Target, a PaaI family thioesterase from Alloalcanivorax: MGQFDRIAEMMTPPFLRLLGVETVSIESGRVVSRLPVREALHQQNGYVHAGAVGTLADHTAGAAAGTLLDDAHMPLTAEYKVNMLRPALGVALVCEATVLKAGRALTVAESEVFAEDEQGQRKLIAKATVTLAIVPVR

Starting binder, a 68-residue minibinder: SPSANDTPMERVARIQPIARPLAAETLRKLRAGEPFSPEEERIYNAGENPDEVSDEEFLAYIYVRDAQ

Structure prediction before any mutation:
Amino acid sequence: MGQFDRIAEMMTPPFLRLLGVETVSIESGRVVSRLPVREALHQQNGYVHAGAVGTLADHTAGAAAGTLLDDAHMPLTAEYKVNMLRPALGVALVCEATVLKAGRALTVAESEVFAEDEQGQRKLIAKATVTLAIVPVR
Amino acid sequence: SPSANDTPMERVARIQPIARPLAAETLRKLRAGEPFSPEEERIYNAGENPDEVSDEEFLAYIYVRDAQ
């Protein structure tokens, strides 16, 4: 598990800590994260702000890409697109990210974001594709 | 050579403008019911065989999928 300690550390940069993102699981090519919802994350209508949804999707996808890299490299987002499918209403958001292709020049990952209600039921609220460059650390 | 000096982010930036027109043409043919070239066939089916296509072709597939 030493190789995934770096990924767990990657999941706690200052901005992700500000949002309150938690790591649920880390596997080769797949990461699950969770974002407990609080008032500070709301947009004007009481939905979770699209910026928070996008950050969760992008970062979790980057973490998934990172699980396939050695300690000398890290993923850096080149582009992502988020499709907002359903209002982000719930007590938490859960993001499941999977690497679709670890290519020669780029990695592509996919994030599915779910809203979890008080009963623990989940609905898909957003889906993102994330293109990552693989860069040297430092 | 000049391409050997590209940063990783610059390499991605050179792939994106190659992939976009490939995706546009694949999508046009899909919607028009026209036959695919061998490359467009690889793009359309890339999700099933990601390791059998180039980075440009896979990114084109993503752009086609995102447009649908």
């Amino acid at each position: 598990m030493g190789q995934f300690d770096r990924i767990a550390e990657m999941m706690t940069p200052p901005f992700l800590r500000l949002l309150g993102v938690e790591t649920v699981s880390i596997e080769s090519g797949r990461v699950v994260s969770r974002l407990p919802v609080r008032e500070a994350l709301h947009q004007q209508n009481g939905y979770v702000h699209a910026g928070a949804v996008g950050t969760l999707a992008d970062h979790t996808a980057g973490a998934a890409a990172g699980t396939l890299l050695d300690d000398a490299h890290m993923p850096l987002t080149a582009e992502y697109k988020v499709n907002m499918l359903r209002p982000a209403l719930g007590v938490a958001l859960v993001c499941e990210a999977t690497v679709l292709k670890a290519g020669r020049a780029l990695t592509v990952a996919e994030s599915e974001v779910f809203a979890e209600d008080e009963q623990g039921q989940r609905k898909l609220i957003a889906k993102a594709t994330v293109t990552l460059a693989i860069v040297p650390v430092r | 050579s000049p391409s050997a000096n590209d940063t990783p982010m610059e390499r991605v930036a050179r792939i994106q403008p190659i992939a976009r027109p490939l995706a546009a043409e694949t999508l046009r043919k899909l919607r028009a019911g026209e036959p695919f070239s061998p490359e467009e066939e690889r793009i359309y089916n890339a999700g099933e065989n990601p390791d059998e296509v180039s980075d440009e072709e896979f990114l084109a597939y993503i752009y086609v999928r995102d447009a649908q």

The site is a stretch of the target's β-strands and an adjoining loop, G103 to A105. It mixes hydrophobic residues, including L76, A78, L100, L106 and V108, with the charged E79, K81, K101 and E110. The binder meets it with helix 1, helix 3 and the loop before helix 3. Nothing here has been measured: every structure and effect comes from a prediction model.

Each design makes replacements in the template, the best binder so far, and is compared with it.

## Design 1: L59D

Binder L59, on helix 3, only grazes target E79, L106 and T131. Does L59D enhance binding?

Prediction: No, it reduces binding sharply. The model finds no reliable pose. Aspartate probably brings a negative charge too near target E79 and the hydrophobic L106, so even a light contact can restrict what a position accepts.

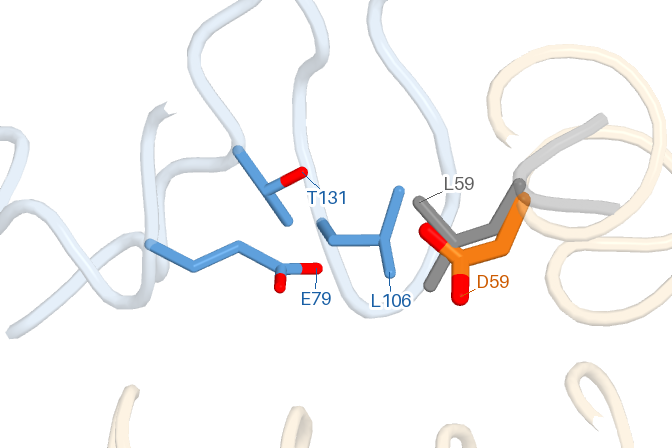
L59D laid onto the template's pose near target E79, L106 and T131, with the old side chain gray, the new one orange and target residues blue. In every panel, a dashed line is a polar contact in that particular model; some don't hold up in repeat predictions, and the text doesn't count them.

## Design 2: A4G

Binder A4 lies in the opening loop, with no lasting target contact. If we introduce A4G, does binding go down?

Prediction: No, it holds steady. Glycine makes no lasting contact either, and this loop can probably afford the extra flexibility.

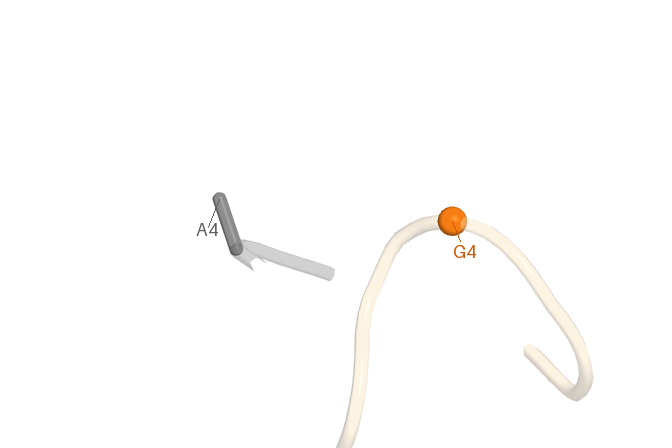
A4G, with the old binder laid onto the new pose and no target residue close enough to draw.

## Design 3: P50L

Binder P50, in the loop before helix 3, rests against target K101 and hydrogen-bonds to it through the backbone. Where does P50L land relative to the template?

Prediction: Below it. Leucine still touches K101, but the hydrogen bond goes, as does binder D66's packing against target K81. The larger side chain may shift the loop's backbone out of bonding position.

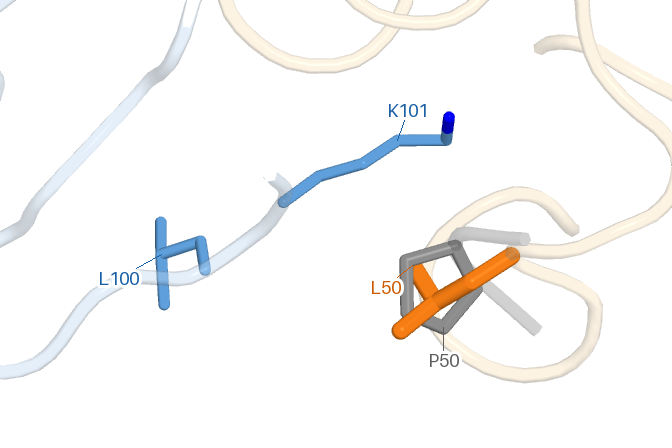
P50L beside target L100 and K101.

## Design 4: E40S

Binder E40, on helix 2, has no regular contact with the target. Does E40S enhance binding?

Prediction: No, binding is essentially unaltered. Serine also stays clear of the target, so the lost charge seems to matter little.

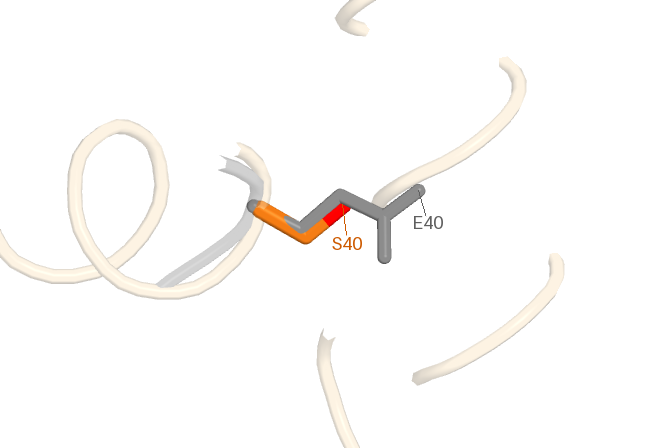
E40S, with no target residue near enough to show.

## Design 5: P17R

Binder P17 sits within helix 1 and makes no persistent target contact. If we introduce P17R, does binding go down?

Prediction: No, it goes up, and this design becomes the template. Arginine makes no persistent contact either. Elsewhere, binder R65 takes over from D66 in hydrogen-bonding to target T129, while binder P8 loses target I134 and binder V12 loses target A78. These shifts do not clearly explain the gain. Proline lacks the backbone NH that a helix uses for hydrogen bonding, so removing it may steady helix 1.

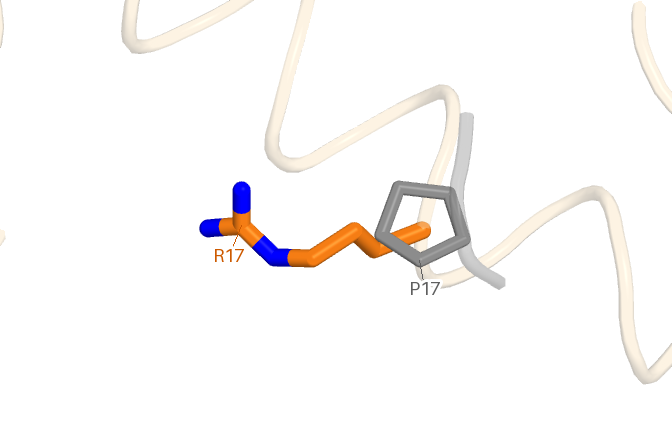
P17R, with no target residue within drawing range.

## Design 6: I15T/R20Q/I62F/Y63K

On binder helix 1, I15 touches target L106 and R20 forms a salt bridge with target E79. On helix 3, I62 lies against target V108 and T129, while Y63 packs against E79 and hydrogen-bonds to it. Where does I15T/R20Q/I62F/Y63K land relative to the template?

Prediction: Far below it. No dependable pose emerges. Threonine offers less hydrophobic surface, glutamine lacks a charge, phenylalanine adds bulk and lysine replaces an aromatic ring. Any could contribute, and their effects cannot be separated.

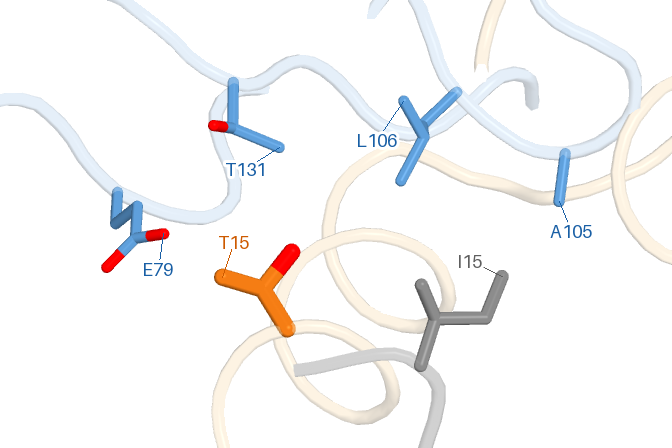
I15T laid onto the template's pose, with target E79, A105, L106 and T131.

## Design 7: Q16M/P21E/F36L/E48R

Binder Q16, on helix 1, hydrogen-bonds to target E79. Binder P21 on the same helix, F36 in a loop and E48 on helix 2 have no lasting target contacts. Does Q16M/P21E/F36L/E48R enhance binding?

Prediction: Yes, it enhances binding, and all four replacements join P17R in the template. M16 lies against target A78 and E79, while the other three stay off the target. Binder V12 gains target A105, and binder L59 settles against target L106 and V108. Methionine's flexible, nonpolar chain may suit this strand, and losing another proline may help helix 1, but no single replacement can take the credit.

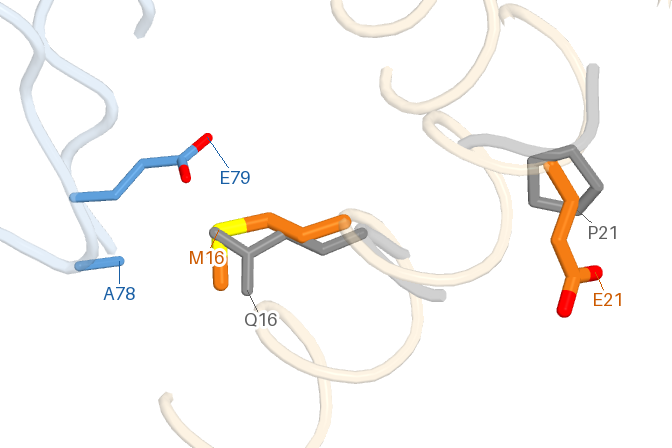
Q16M and P21E, with target A78 and E79.

## Design 8: P8T/T26V/E39Q/N49D

Binder P8, early in helix 1, touches target V135. Binder T26 on helix 1, E39 on helix 2 and N49 in a loop make no regular target contact. If we introduce P8T/T26V/E39Q/N49D, does binding go down?

Prediction: Yes, it drops. T8 keeps the V135 contact and the other three gain none, but binder L59 loses its packing against target L106. The contacts do not reveal which replacement is responsible.

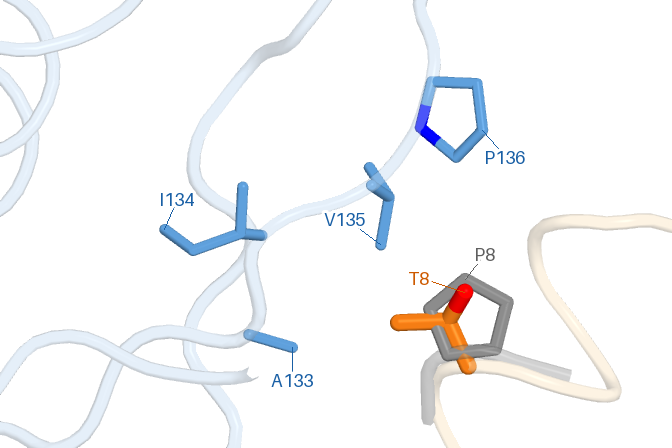
P8T near target A133, I134, V135 and P136.

## Design 9: M16P/D55V/R65H/D66R

Binder M16 covers target A78 and E79. On helix 3, D55 touches target G103 and L106 and hydrogen-bonds to the backbone of R104 and A105. Binder R65 pairs with target E110 and hydrogen-bonds to T129, while D66 only brushes target K81 and T129. Where does M16P/D55V/R65H/D66R land relative to the template?

Prediction: Far below it. The model cannot place the binder with confidence. Proline may distort helix 1, and valine's side chain cannot accept hydrogen bonds from the target loop as aspartate's does. Both are plausible causes, though neither is tested alone.

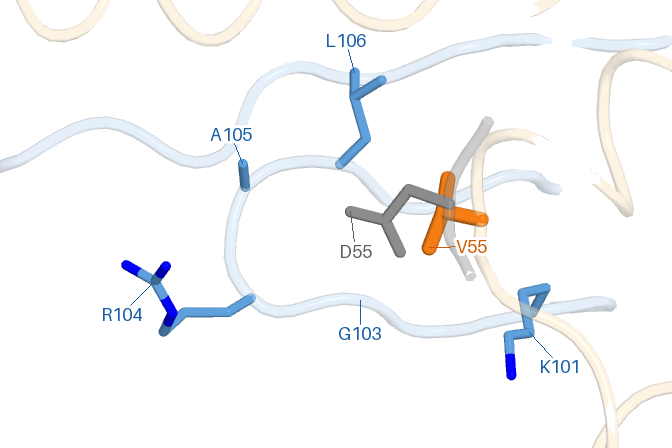
D55V with target K101, G103, R104, A105 and L106.

## Design 10: I62V

Binder I62 lies against target V108 and T129. Does I62V enhance binding?

Prediction: No, binding is about the same. Valine keeps T129 but no longer reaches V108. A slightly smaller hydrophobic side chain seems sufficient, perhaps because binder F58 and L59 also cover V108.

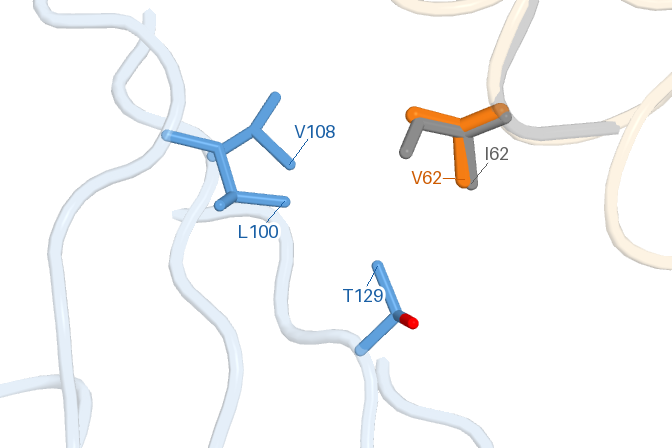
I62V near target L100, V108 and T129.

## Design 11: F58D

Binder F58, on helix 3, nestles against target L100, K101 and V108. If we introduce F58D, does binding go down?

Prediction: Yes, it drops steeply. Aspartate touches only K101. Binder P50 and V53 lose their backbone hydrogen bonds to that lysine, binder R48 comes near its like charge, and binder L59 leaves target L106. New packing by binder Y61 on K101 and I62 on L100 does not compensate. The ring probably covers a hydrophobic patch and supports the neighboring binder loop, which a small charged group cannot do.

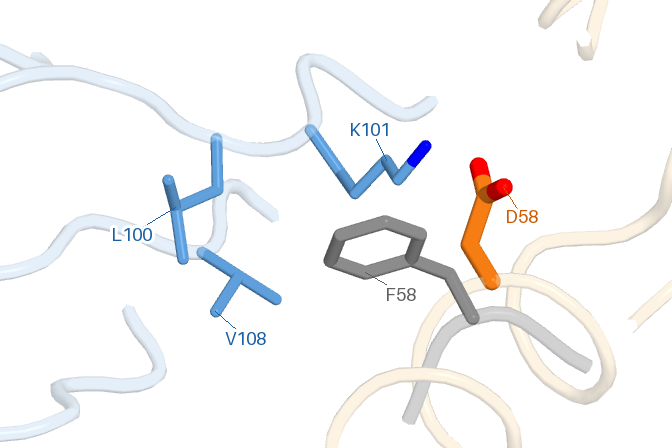
F58D with target L100, K101 and V108.

## Design 12: M9I/R11Y/M16L/P50A

On binder helix 1, M9 touches target L76 and A78, R11 skims A105, and M16 meets A78 and E79. Binder P50 makes a backbone hydrogen bond to target K101. Where does M9I/R11Y/M16L/P50A land relative to the template?

Prediction: Below it. I9 keeps only L76, Y11 rests on A105, L16 meets E79 and T131, and A50 preserves the hydrogen bond. Binder V12 loses target A105, and binder D55 loses G103 and its bond to R104. The branched replacements may reach A78 less easily than methionine, though the weaker hold on the target loop could matter as much.

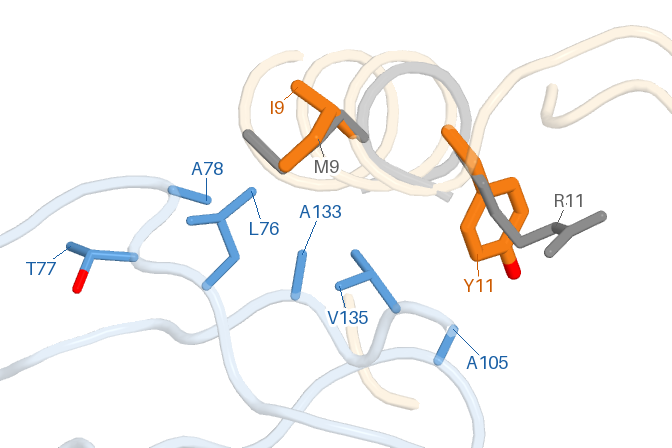
M9I and R11Y, with target L76, T77, A78, A105, A133 and V135.

## Design 13: K29A

Binder K29, late in helix 1, has no lasting target contact. Does K29A enhance binding?

Prediction: No, binding is effectively unaltered. Alanine also stays off the target and suits a helix, which probably explains the tolerance. Binder P50 regains its packing against target K101, without evident benefit.

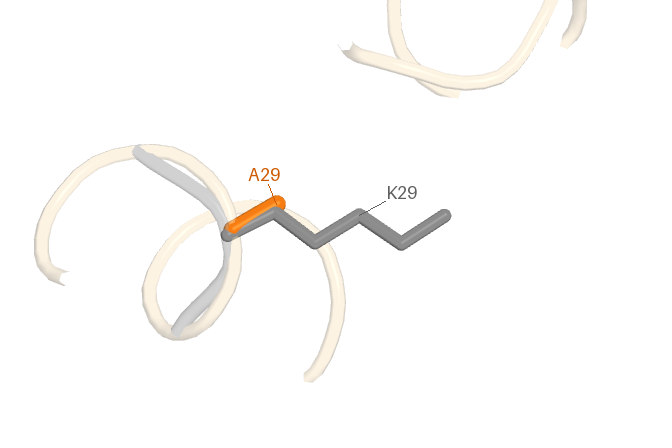
K29A, with no target residue close enough to appear.

## Design 14: P8E/I15L/F58W/I62D

Binder P8 touches target V135, and binder I15 touches L106. Binder F58 meets target L100, K101 and V108, while binder I62 meets V108 and T129. If we introduce P8E/I15L/F58W/I62D, does binding go down?

Prediction: Yes, it falls a long way. L15 and W58 keep the old partners, but E8 only grazes target I134 to P136, and D62 hardly reaches T129. Binder V12 loses A105, L59 loses V108 and R65 loses its bond to T129. A salt bridge from binder D66 to target K81 and a contact from binder N5 to V135 do not make up for this. The new charges beside hydrophobic surface are likely suspects, although tryptophan's bulk may contribute.

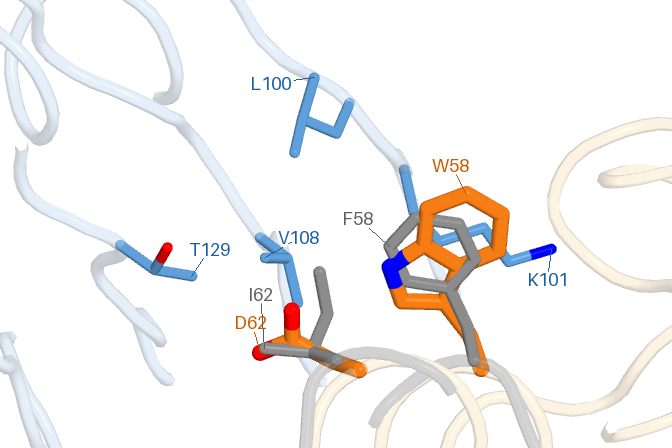
F58W and I62D, with target L100, K101, V108 and T129.

## Design 15: R20H/I62V/R65K/D66G

Binder R20 and R65 form salt bridges with target E79 and E110 respectively, and R65 also hydrogen-bonds to T129. Binder I62 touches target V108 and T129, and binder D66 skims K81 and T129. Where does R20H/I62V/R65K/D66G land relative to the template?

Prediction: On par. H20 only brushes E79, V62 keeps T129, K65 has no steady partner, and G66 grazes K81. The salt bridges appear dispensable in this combination, perhaps because water competes for such charged groups.

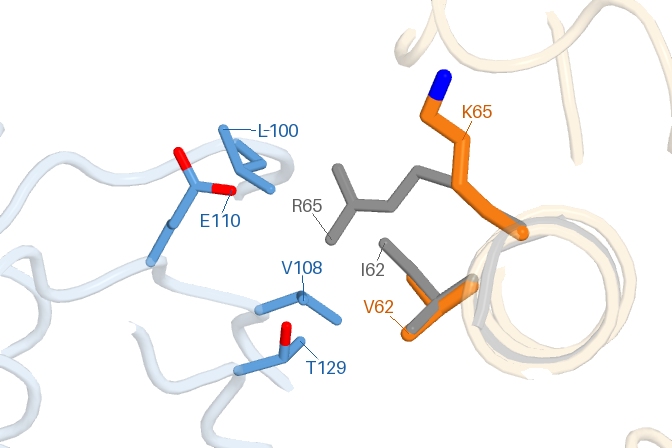
I62V and R65K, with target L100, V108, E110 and T129.

## Design 16: M9H/V53A/S54P/F58R

Binder M9 touches target L76 and A78. In the binder loop, V53 hydrogen-bonds through its backbone to target K101, which S54 lightly touches. Binder F58 meets target L100, K101 and V108. Does M9H/V53A/S54P/F58R enhance binding?

Prediction: No, it greatly reduces binding. H9 only grazes target L76 and V135, and A53 and P54 lose contact. R58 touches K101 and hydrogen-bonds to the backbone of target A102, but leaves L100 and V108. Binder D66 regains its bond to T129, while P50 loses its bond to K101 and D55 loses G103 and R104. This resembles F58D, suggesting that either charge is a poor substitute for the ring, though the other replacements may share the blame.

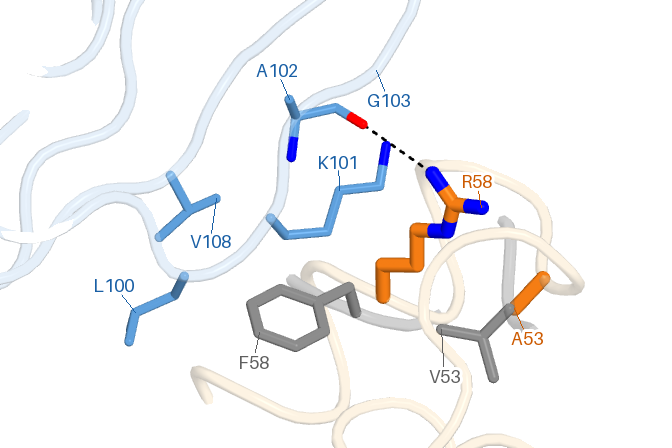
F58R and V53A, with target L100, K101, A102, G103 and V108.

## What this target wants

The best binder overall is design 7, which carries Q16M/P17R/P21E/F36L/E48R. It is predicted to bind far better than the start, with a confidently modelled interface.

Its sequence: SPSANDTPMERVARIMRIARELAAETLRKLRAGEPLSPEEERIYNAGRNPDEVSDEEFLAYIYVRDAQ

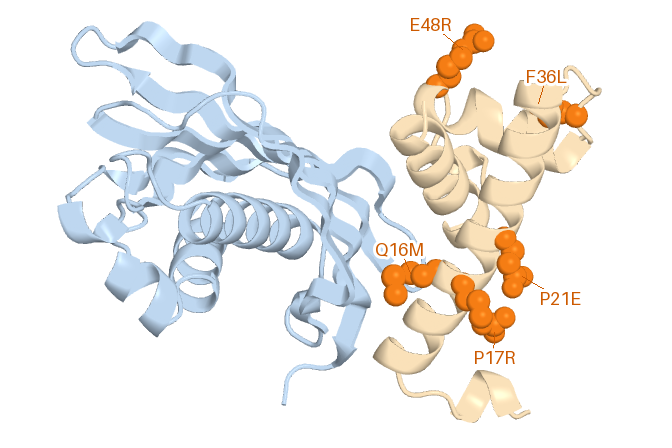
The final complex, with the target pale blue, the binder pale orange and side chains that differ from the start as orange spheres.

The predictions favor a hydrophobic center on binder helix 3: phenylalanine at 58 against target L100, K101 and V108, leucine at 59 against L106, V108 and T131, and isoleucine or valine at 62. The evidence is clearest at 58 and 59, where aspartate alone causes a large predicted loss.

Along binder helix 1, they favor nonpolar side chains at 8, 9, 12, 15 and 16, with the methionines reaching target A78, although none is tested alone. Replacing the proline at 17 helps, apparently indirectly.

The favored polar contacts run from the backbone of binder P50 and V53 to target K101, and from binder D55 to the backbone of target R104 and A105. Binder Y63 also keeps its hydrogen bond to target E79, though its separate contribution is unknown. The salt bridges from binder 20 and 65 look optional, and positions 4, 29 and 40 tolerate the replacements tried.

The predictions argue against charge in the hydrophobic center, proline in the middle of helix 1, and changes that loosen the binder's hold on target K101 and the loop beyond it.